# Nanobody variants against a Vibrio YdhG-like protein

The nanobody covers a mostly helical surface of a YdhG-like domain-containing protein from Vibrio. One side offers two acidic residues, followed by a phenylalanine and a loop lysine, while the other mixes aliphatic side chains with more lysines. All structures and outcomes here are computed rather than measured, so real binding may differ.

Target sequence: MQYDLDVRSDHKTLFLLIRRILIEDFKLLETRKQRITSYSTPNGGVCHMRTTKSGVDIGFLKGIHMIDTYNKLTGTGKVMRVLSIKDAELKIIIHYLSQAIKISTTTR

Starting nanobody: QVQLQESGGGLVQAGGSLRLSCTTSGRTPRLRTLSWFRQAPGEEREFVGAIIWTFDFTDYADSVKGRFTISRDNAKNTFYLQMNSLKTEDTAVYYCAALKIPNLEGRDDVAYWGQGTQVTVSS

Folding the sequences together gives this model.
């Protein structure tokens, strides 16, 4: 599973830090899939996460609805956007995560 | 259902220090962020700083960075705002606020407000 690669990655410390925030602070349900780890509420998926060569990527399933205040979202898909994280910039990470949660609860 | 009670306000000379307390009661396990806001007469409430409950990560408004520090004492269900190098511009009613989601800047996400405590900084 991708999770097994993520916890062995050079970026495992950053991955586990963000994972803790997703589960403990945002109370998301973790589902470990073959190619990605997904995070959801009872109302549906919020984001998924994996390590890369450069850091950690968080894919926001409804990212097109997010305000890209720090100009750090990427992606060419219709709805999904990606935040690529190299350092524990928690202010920025929390800013995007809190929007993703609000979008999931309001656009139902 | 969550109550927030500020204390520790008062009169202090410029350059002095003061520590505010915010004691929480009720169903605190649903809270994720504790924030401090302040309001001067005739102004809107402005963000001062915040702490994420689980992680103790803190962030501050630029106007107070380096002078103010947020901390907590889990045994007492109490959060502190340590204010150093106080200026007359810091004169305001200070409010603690609790949020149900992690959000360091989210006034609109405030679920519960305290009653406020007056801080007056004299020259």
């Amino acid at each position: 599973m991708q999770y097994d690669l993520d916890v062995r990655s050079d970026h495992k410390t950053l991955f586990l830090l963000i994972r803790r925030i997703l589960i403990e602070d945002f109370k998301l349900l973790e589902t470990r899939k073959q190619r990605i780890t997904s995070y959801s509420t009872p109302n549906g998926g919020v984001c998924h996460m994996r390590t890369t060569k450069s850091g950690v990527d968080i894919g926001f399933l409804k990212g097109i609805h997010m305000i890209d205040t720090y100009n750090k979202l990427t992606g060419t898909g219709k709805v999904m956007r990606v935040l690529s994280i190299k350092d524990a910039e928690l202010k920025i990470i929390i800013h995007y995560l809190s929007q993703a949660i609000k979008i999931s609860t309001t656009t139902r | 259902q969550v109550q927030l009670q500020e204390s520790g306000g008062g009169l202090v000379q410029a350059g002095g220090s003061l520590r505010l307390s915010c004691t929480t009661s009720g169903r605190t396990p649903r809270l994720r962020t504790l924030s401090w806001f302040r309001q001067a007469p005739g102004e809107e409430r402005e963000f001062v700083g915040a702490i994420i409950w689980t992680f103790d990560f803190t962030d501050y408004a630029d106007s107070v960075k380096g002078r103010f520090t947020i901390s907590r004492d889990n045994a007492k269900n109490t959060f502190y705002l340590q204010m150093n190098s106080l200026k007359t511009e810091d004169t305001a009613v200070y409010y603690c606020a609790a949020l149900k989601i992690p959000n360091l800047e989210g006034r609109d996400d405030v679920a519960y407000w305290g009653q406020g405590t007056q801080v007056t900084v004299s020259s």

Numbering runs sequentially along each chain and follows no antibody scheme. At the start, the binder's CDR1 rests R32 against target D25. CDR2 meets target D25, L90, K91 and I94, while CDR3 stretches from target D25 and F26 to K91, S98 and K102.

## Step 1: A111D

Benchmarked against the starting design, the A111D variant ranks about equally for predicted binding. Neither alanine nor aspartate at this CDR3 position holds a steady contact with the target. Elsewhere, binder P102 picks up target I94 and binder E105 hydrogen-bonds to target H95, without evident benefit. The mutation is not kept.

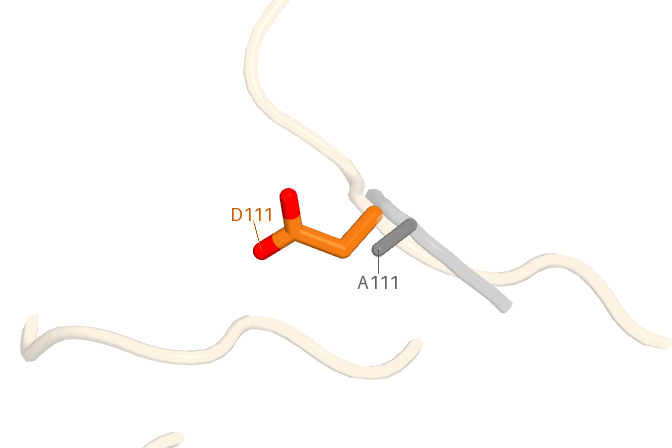
A111D, with no target residue near enough to draw; close-ups show old side chains in gray, new ones in orange and target residues in blue. These views use one predicted model apiece and draw its polar contacts as dashes; the text follows the consensus of the predictions, so the two can differ.

## Step 2: T54R/F55Y

The modelled interaction of the T54R/F55Y variant gains strength over the best design so far. In CDR2, T54 hydrogen-bonds to target D25, whereas the longer arginine forms salt bridges with both E24 and D25, despite lying against the target's positive R20. Binder F55 touches only target L90; tyrosine adds L17, I21 and a hydrogen bond to D25. Charge pairing and broader packing may both contribute, and both mutations are carried forward.

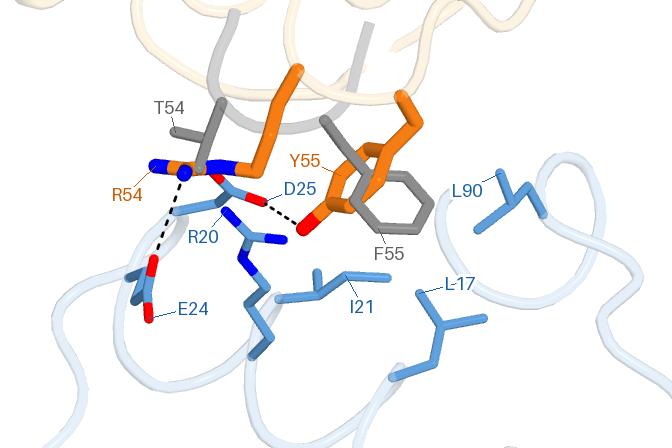
T54R/F55Y with target L17, R20, I21, E24, D25 and L90.

## Step 3: I101L/P102A

I101L/P102A is classed as strongly reducing predicted affinity relative to the best design so far. In CDR3, P102 nestles against target D25, F26 and I94, while alanine only grazes I94 and S98. Binder residue 101 trades target F26 for K102. CDR1 also shifts: R30 and L31 gain contacts, but R32 loses its bonds to target E24 and D25. Losing the rigid proline ring may unseat the loop, though the leucine could share the blame. Both are dropped.

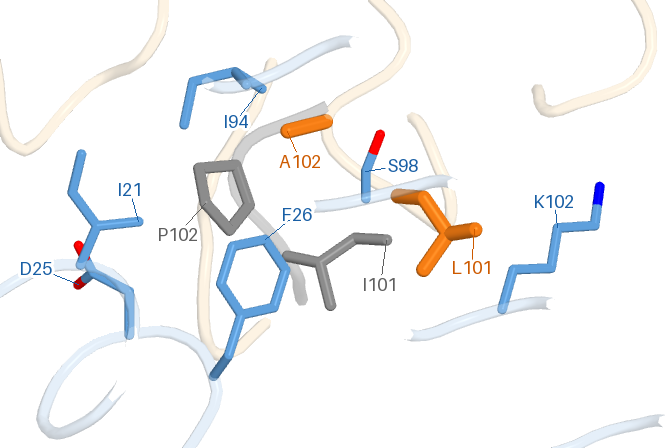
I101L/P102A with target I21, D25, F26, I94, S98 and K102.

## Step 4: Y55E/F57M

Should Y55E/F57M be made in the best design so far, recognition of the target is expected to deteriorate sharply. The two binder rings cover target L17, I21, L90 and K91, and the variant cannot be placed reliably, so its contacts are unknown. Glutamate plausibly suits neither this nonpolar patch nor the nearby target D25, but its effect is not separated from the methionine's. Neither is kept.

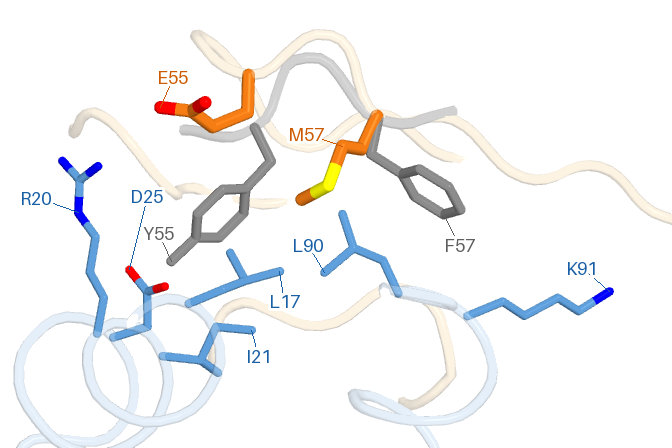
Y55E/F57M laid onto the earlier design's pose, with target L17, R20, I21, D25, L90 and K91.

## Step 5: D59Q/D108Y

With D59Q/D108Y on the binder, predicted binding is far down against the best design so far. Binder D59 forms a salt bridge with target K91, while binder D108 has no stable partner. The variant yields no trustworthy complex. Neutralizing the partner of K91 is a likely cost, although a bulky tyrosine could also disturb CDR3. Both aspartates stay.

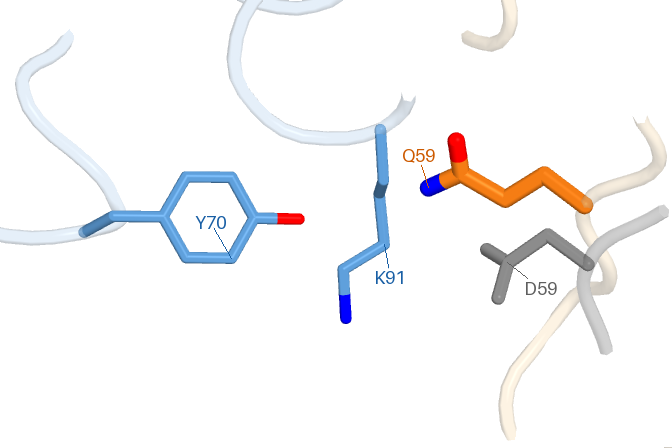
D59Q with target Y70 and K91.

## Step 6: R54L

Compared with the best design so far, R54L ranks lower for predicted binding. Leucine gives up the salt bridges to target E24 and D25 and merely brushes target R20. This single change suggests that arginine earns its place by pairing with the two acids, which a nonpolar side chain cannot do. The binder retains R54.

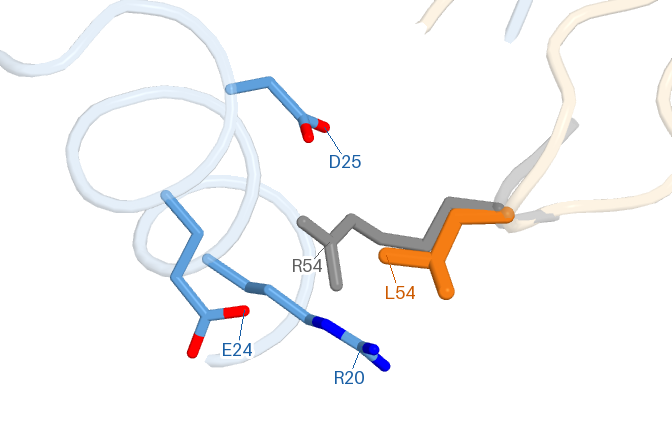
R54L with target R20, E24 and D25.

## Step 7: R54D/Y55V

The computed interaction of R54D/Y55V loses much of the strength of the best design so far. No dependable binding geometry emerges. Judging from the earlier contacts, aspartate would face the like charges of target E24 and D25, and the short valine might not span target I21 and L90 as tyrosine does. The pair is discarded.

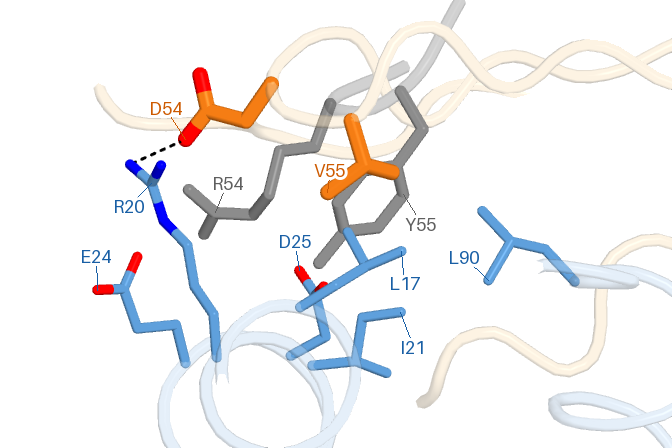
R54D/Y55V with target L17, R20, I21, E24, D25 and L90.

## Step 8: F57L

F57L is predicted to be affinity-enhancing relative to the best design so far. Leucine lies against target L90 and K91, just as phenylalanine does. Elsewhere, the salt bridge to target K102 passes from binder D109 to D108, binder K65 is no longer near the like charge of target K91, and binder Y55 loses target L17. The smaller side chain may let the nanobody settle more comfortably, though the contacts give no single cause. F57L is carried forward.

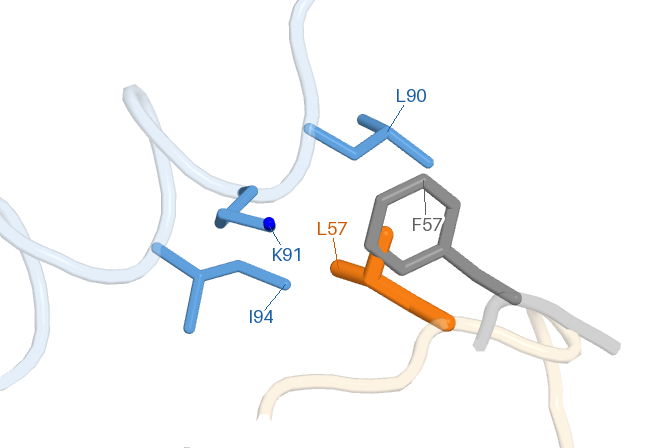
F57L with target L90, K91 and I94.

## Step 9: R30E/A111D

Should R30E/A111D be added to the best design so far, recognition is predicted to improve. In CDR1, R30 has no lasting contact, whereas glutamate lightly touches target K27. Binder residue 111 remains out of contact. Reversing the charge near a lysine is the likelier explanation, since A111D alone makes little difference in step 1, albeit in another background. Both mutations are kept.

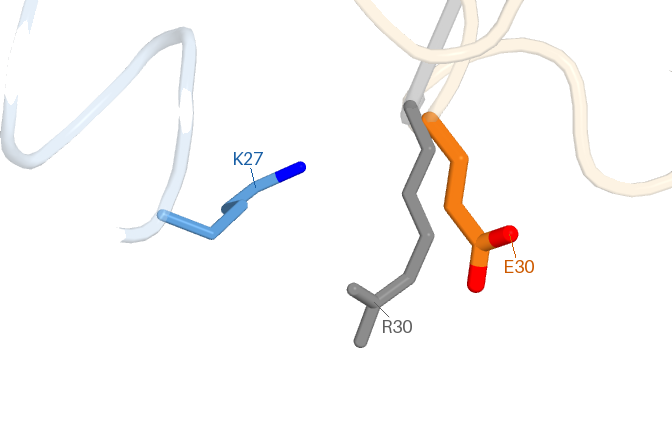
R30E with target K27.

## Step 10: E30W/I101K

E30W/I101K on the binder brings modelled binding down from the best design so far. Tryptophan loses the light touch on target K27, while lysine keeps isoleucine's contact with target F26. Removing the acid near K27 may be the cost, but this pair alone cannot show which mutation matters. Neither is adopted.

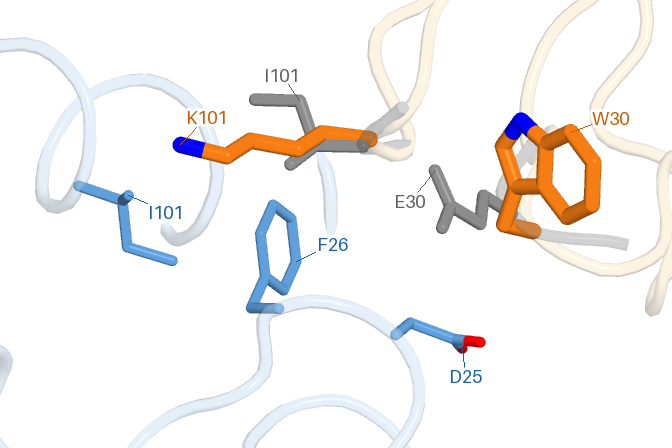
E30W/I101K with target D25, F26 and I101.

## Step 11: R32S/Y55H

Set against the best design so far, R32S/Y55H ranks far lower for predicted binding. Binder R32 forms a salt bridge with target D25 and a hydrogen bond to the backbone of target E24; serine makes neither. Histidine preserves tyrosine's contacts with target I21 and L90 and its hydrogen bond to D25, though both it and binder R54 stop packing against D25. The missing arginine looks like the larger loss, but it is not tested alone. Both mutations are dropped.

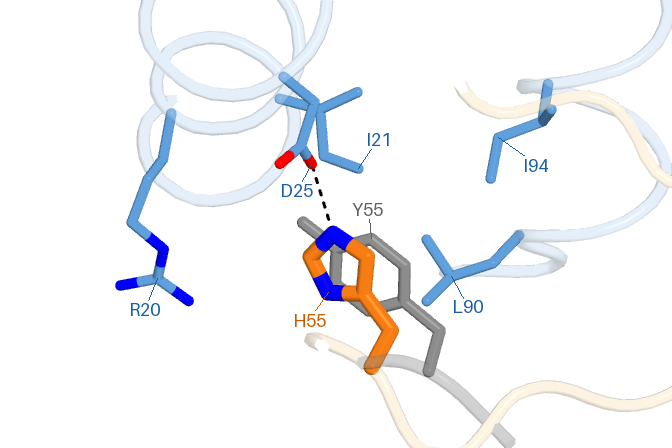
Y55H with target R20, I21, D25, L90 and I94.

## Step 12: D56N

The predicted interaction of the D56N variant keeps roughly the strength of the best design so far. Although its CDR2 neighbors touch the target, binder residue 56 makes no steady contact as either acid or amide, which probably explains why its charge matters little. The aspartate stays.

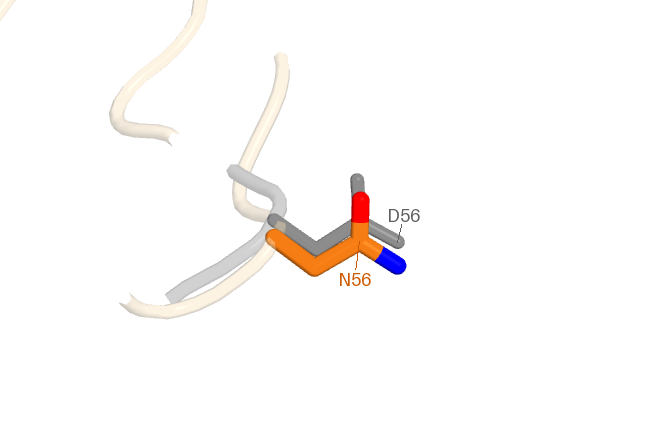
D56N, with no target residue close enough to be drawn.

## Step 13: T58S/P102G

T58S/P102G is classed as severely reducing computed affinity compared with the best design so far. Binder T58 only skims target K91, whereas binder P102 sits against target D25, F26 and I94. The variant has no reliable placement. Glycine would remove the ring's packing surface and loosen CDR3, an explanation consistent with step 3, although both steps include a second mutation. The pair is set aside.

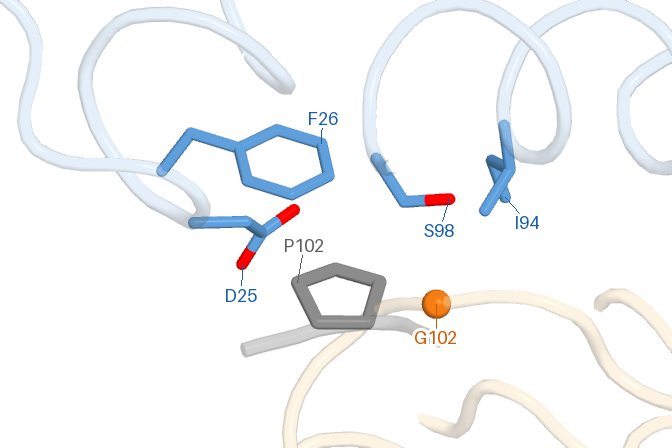
P102G with target D25, F26, I94 and S98.

## Step 14: I101R

Should I101R be made in the best design so far, recognition is expected to continue essentially unaltered. Arginine keeps the contact with target F26, presumably through its aliphatic stem, and adds one with the target's own I101. This tolerance of positive charge points toward E30W as the costlier mutation in step 10. The binder keeps its isoleucine.

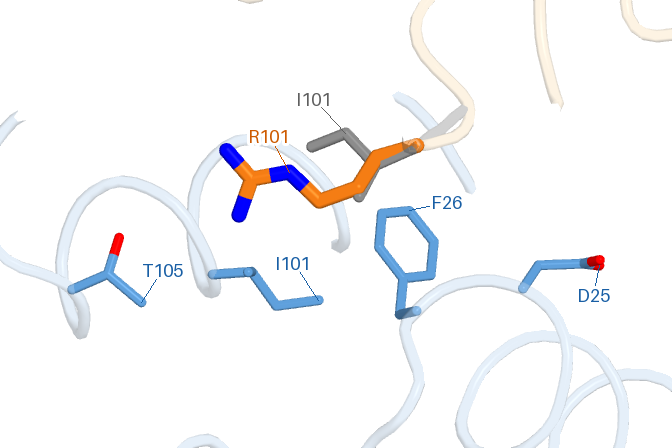
Binder I101R with target D25, F26, I101 and T105.

## Step 15: R54G

With R54G on the binder, predicted binding is down versus the best design so far. Glycine has no side chain to reach target E24 and D25, and a new contact between binder D109 and target K102 does not compensate. As with leucine, the lost salt bridges are the probable cause, and arginine stays.

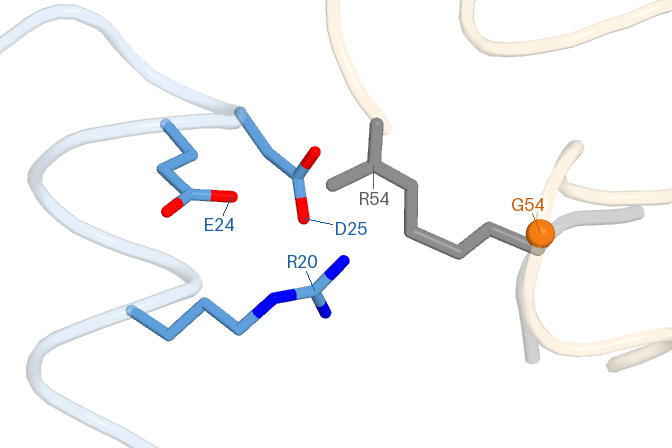
R54G with target R20, E24 and D25.

## Step 16: E105Q

Benchmarked against the best design so far, E105Q ranks about level for modelled binding. In CDR3, E105 touches and hydrogen-bonds to target H95, while glutamine holds no steady contact. That bond apparently adds little, perhaps because water can satisfy the same groups. The mutation is not taken up.

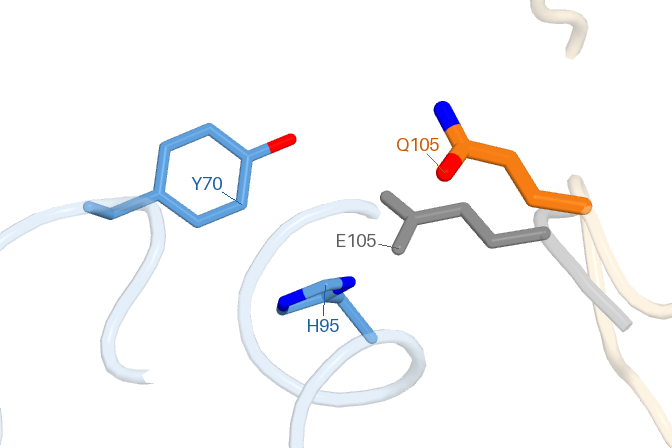
E105Q with target Y70 and H95.

## Step 17: L57A/L104F

The computed interaction of L57A/L104F loses strength against the best design so far. Alanine still touches target L90 but no longer reaches K91, which binder residue 104 contacts as either leucine or phenylalanine. Binder K65 again comes near target K91, and binder R54 and E105 lose packing against target D25 and H95, respectively. Alanine may be too small here, though the added bulk in CDR3 could also matter. Both leucines remain.

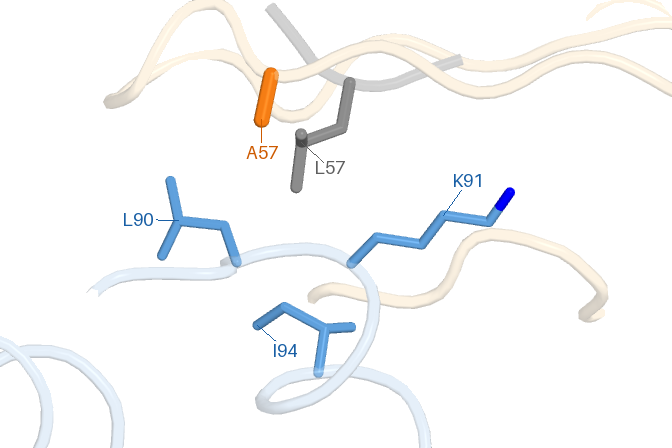
L57A with target L90, K91 and I94.

## Step 18: Y55M

Y55M is predicted to enhance affinity over the best design so far. Methionine keeps the packing against target I21 and D25, gives up L90 and the hydrogen bond to D25, and takes over target I94 from binder I52. Binder E30 and K100 also gain backbone hydrogen bonds with target K27, and binder I101 meets target I101. A flexible nonpolar chain seems to fit this patch well enough to make tyrosine's hydroxyl dispensable. Y55M is kept.

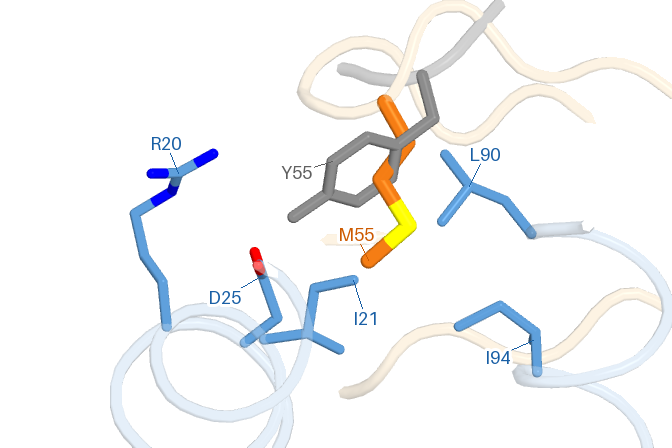
Y55M with target R20, I21, D25, L90 and I94.

## R30E/T54R/F55M/F57L/A111D

The best design overall carries these five mutations. It ranks far above the start for predicted binding, and its interface is modelled with confidence.

Final nanobody: QVQLQESGGGLVQAGGSLRLSCTTSGRTPELRTLSWFRQAPGEEREFVGAIIWRMDLTDYADSVKGRFTISRDNAKNTFYLQMNSLKTEDTAVYYCAALKIPNLEGRDDVDYWGQGTQVTVSS

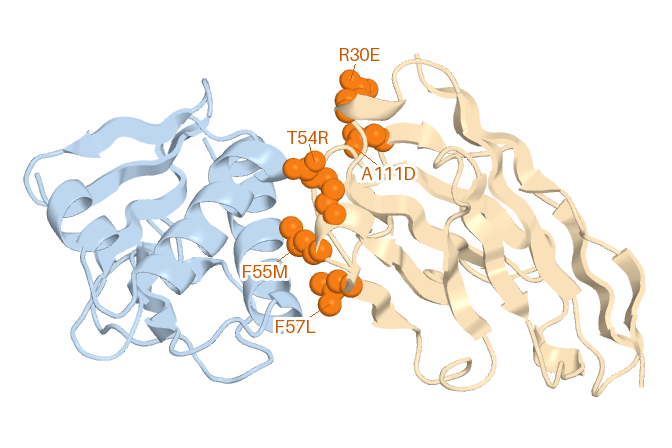
The final complex, with the target in pale blue, the binder in pale orange and side chains that differ from the start as orange spheres.

## What this target wants from a binder

The predictions favor long, positive side chains facing target E24 and D25. Single substitutions support arginine at binder position 54, and a paired one suggests the same at 32. The target's lysines appear to prefer acids, with binder E30 near K27 and binder D59 paired with K91.

On the nonpolar surface, fit seems to count for more than size. The favored binder residues are methionine at 55, against target I21 and I94; leucine at 57, against target L90 and K91; and proline at 102, against target F26 and I94. Binder positions 56, 101, 105 and 111 each tolerate the one substitution tested alone.

The predictions argue against removing the binder's positive charge at 54. On the less direct evidence of paired mutations, they also disfavor replacing binder E30 with tryptophan, giving up R32, D59 or P102, placing an acidic or short side chain at 55, and trimming 57 to alanine.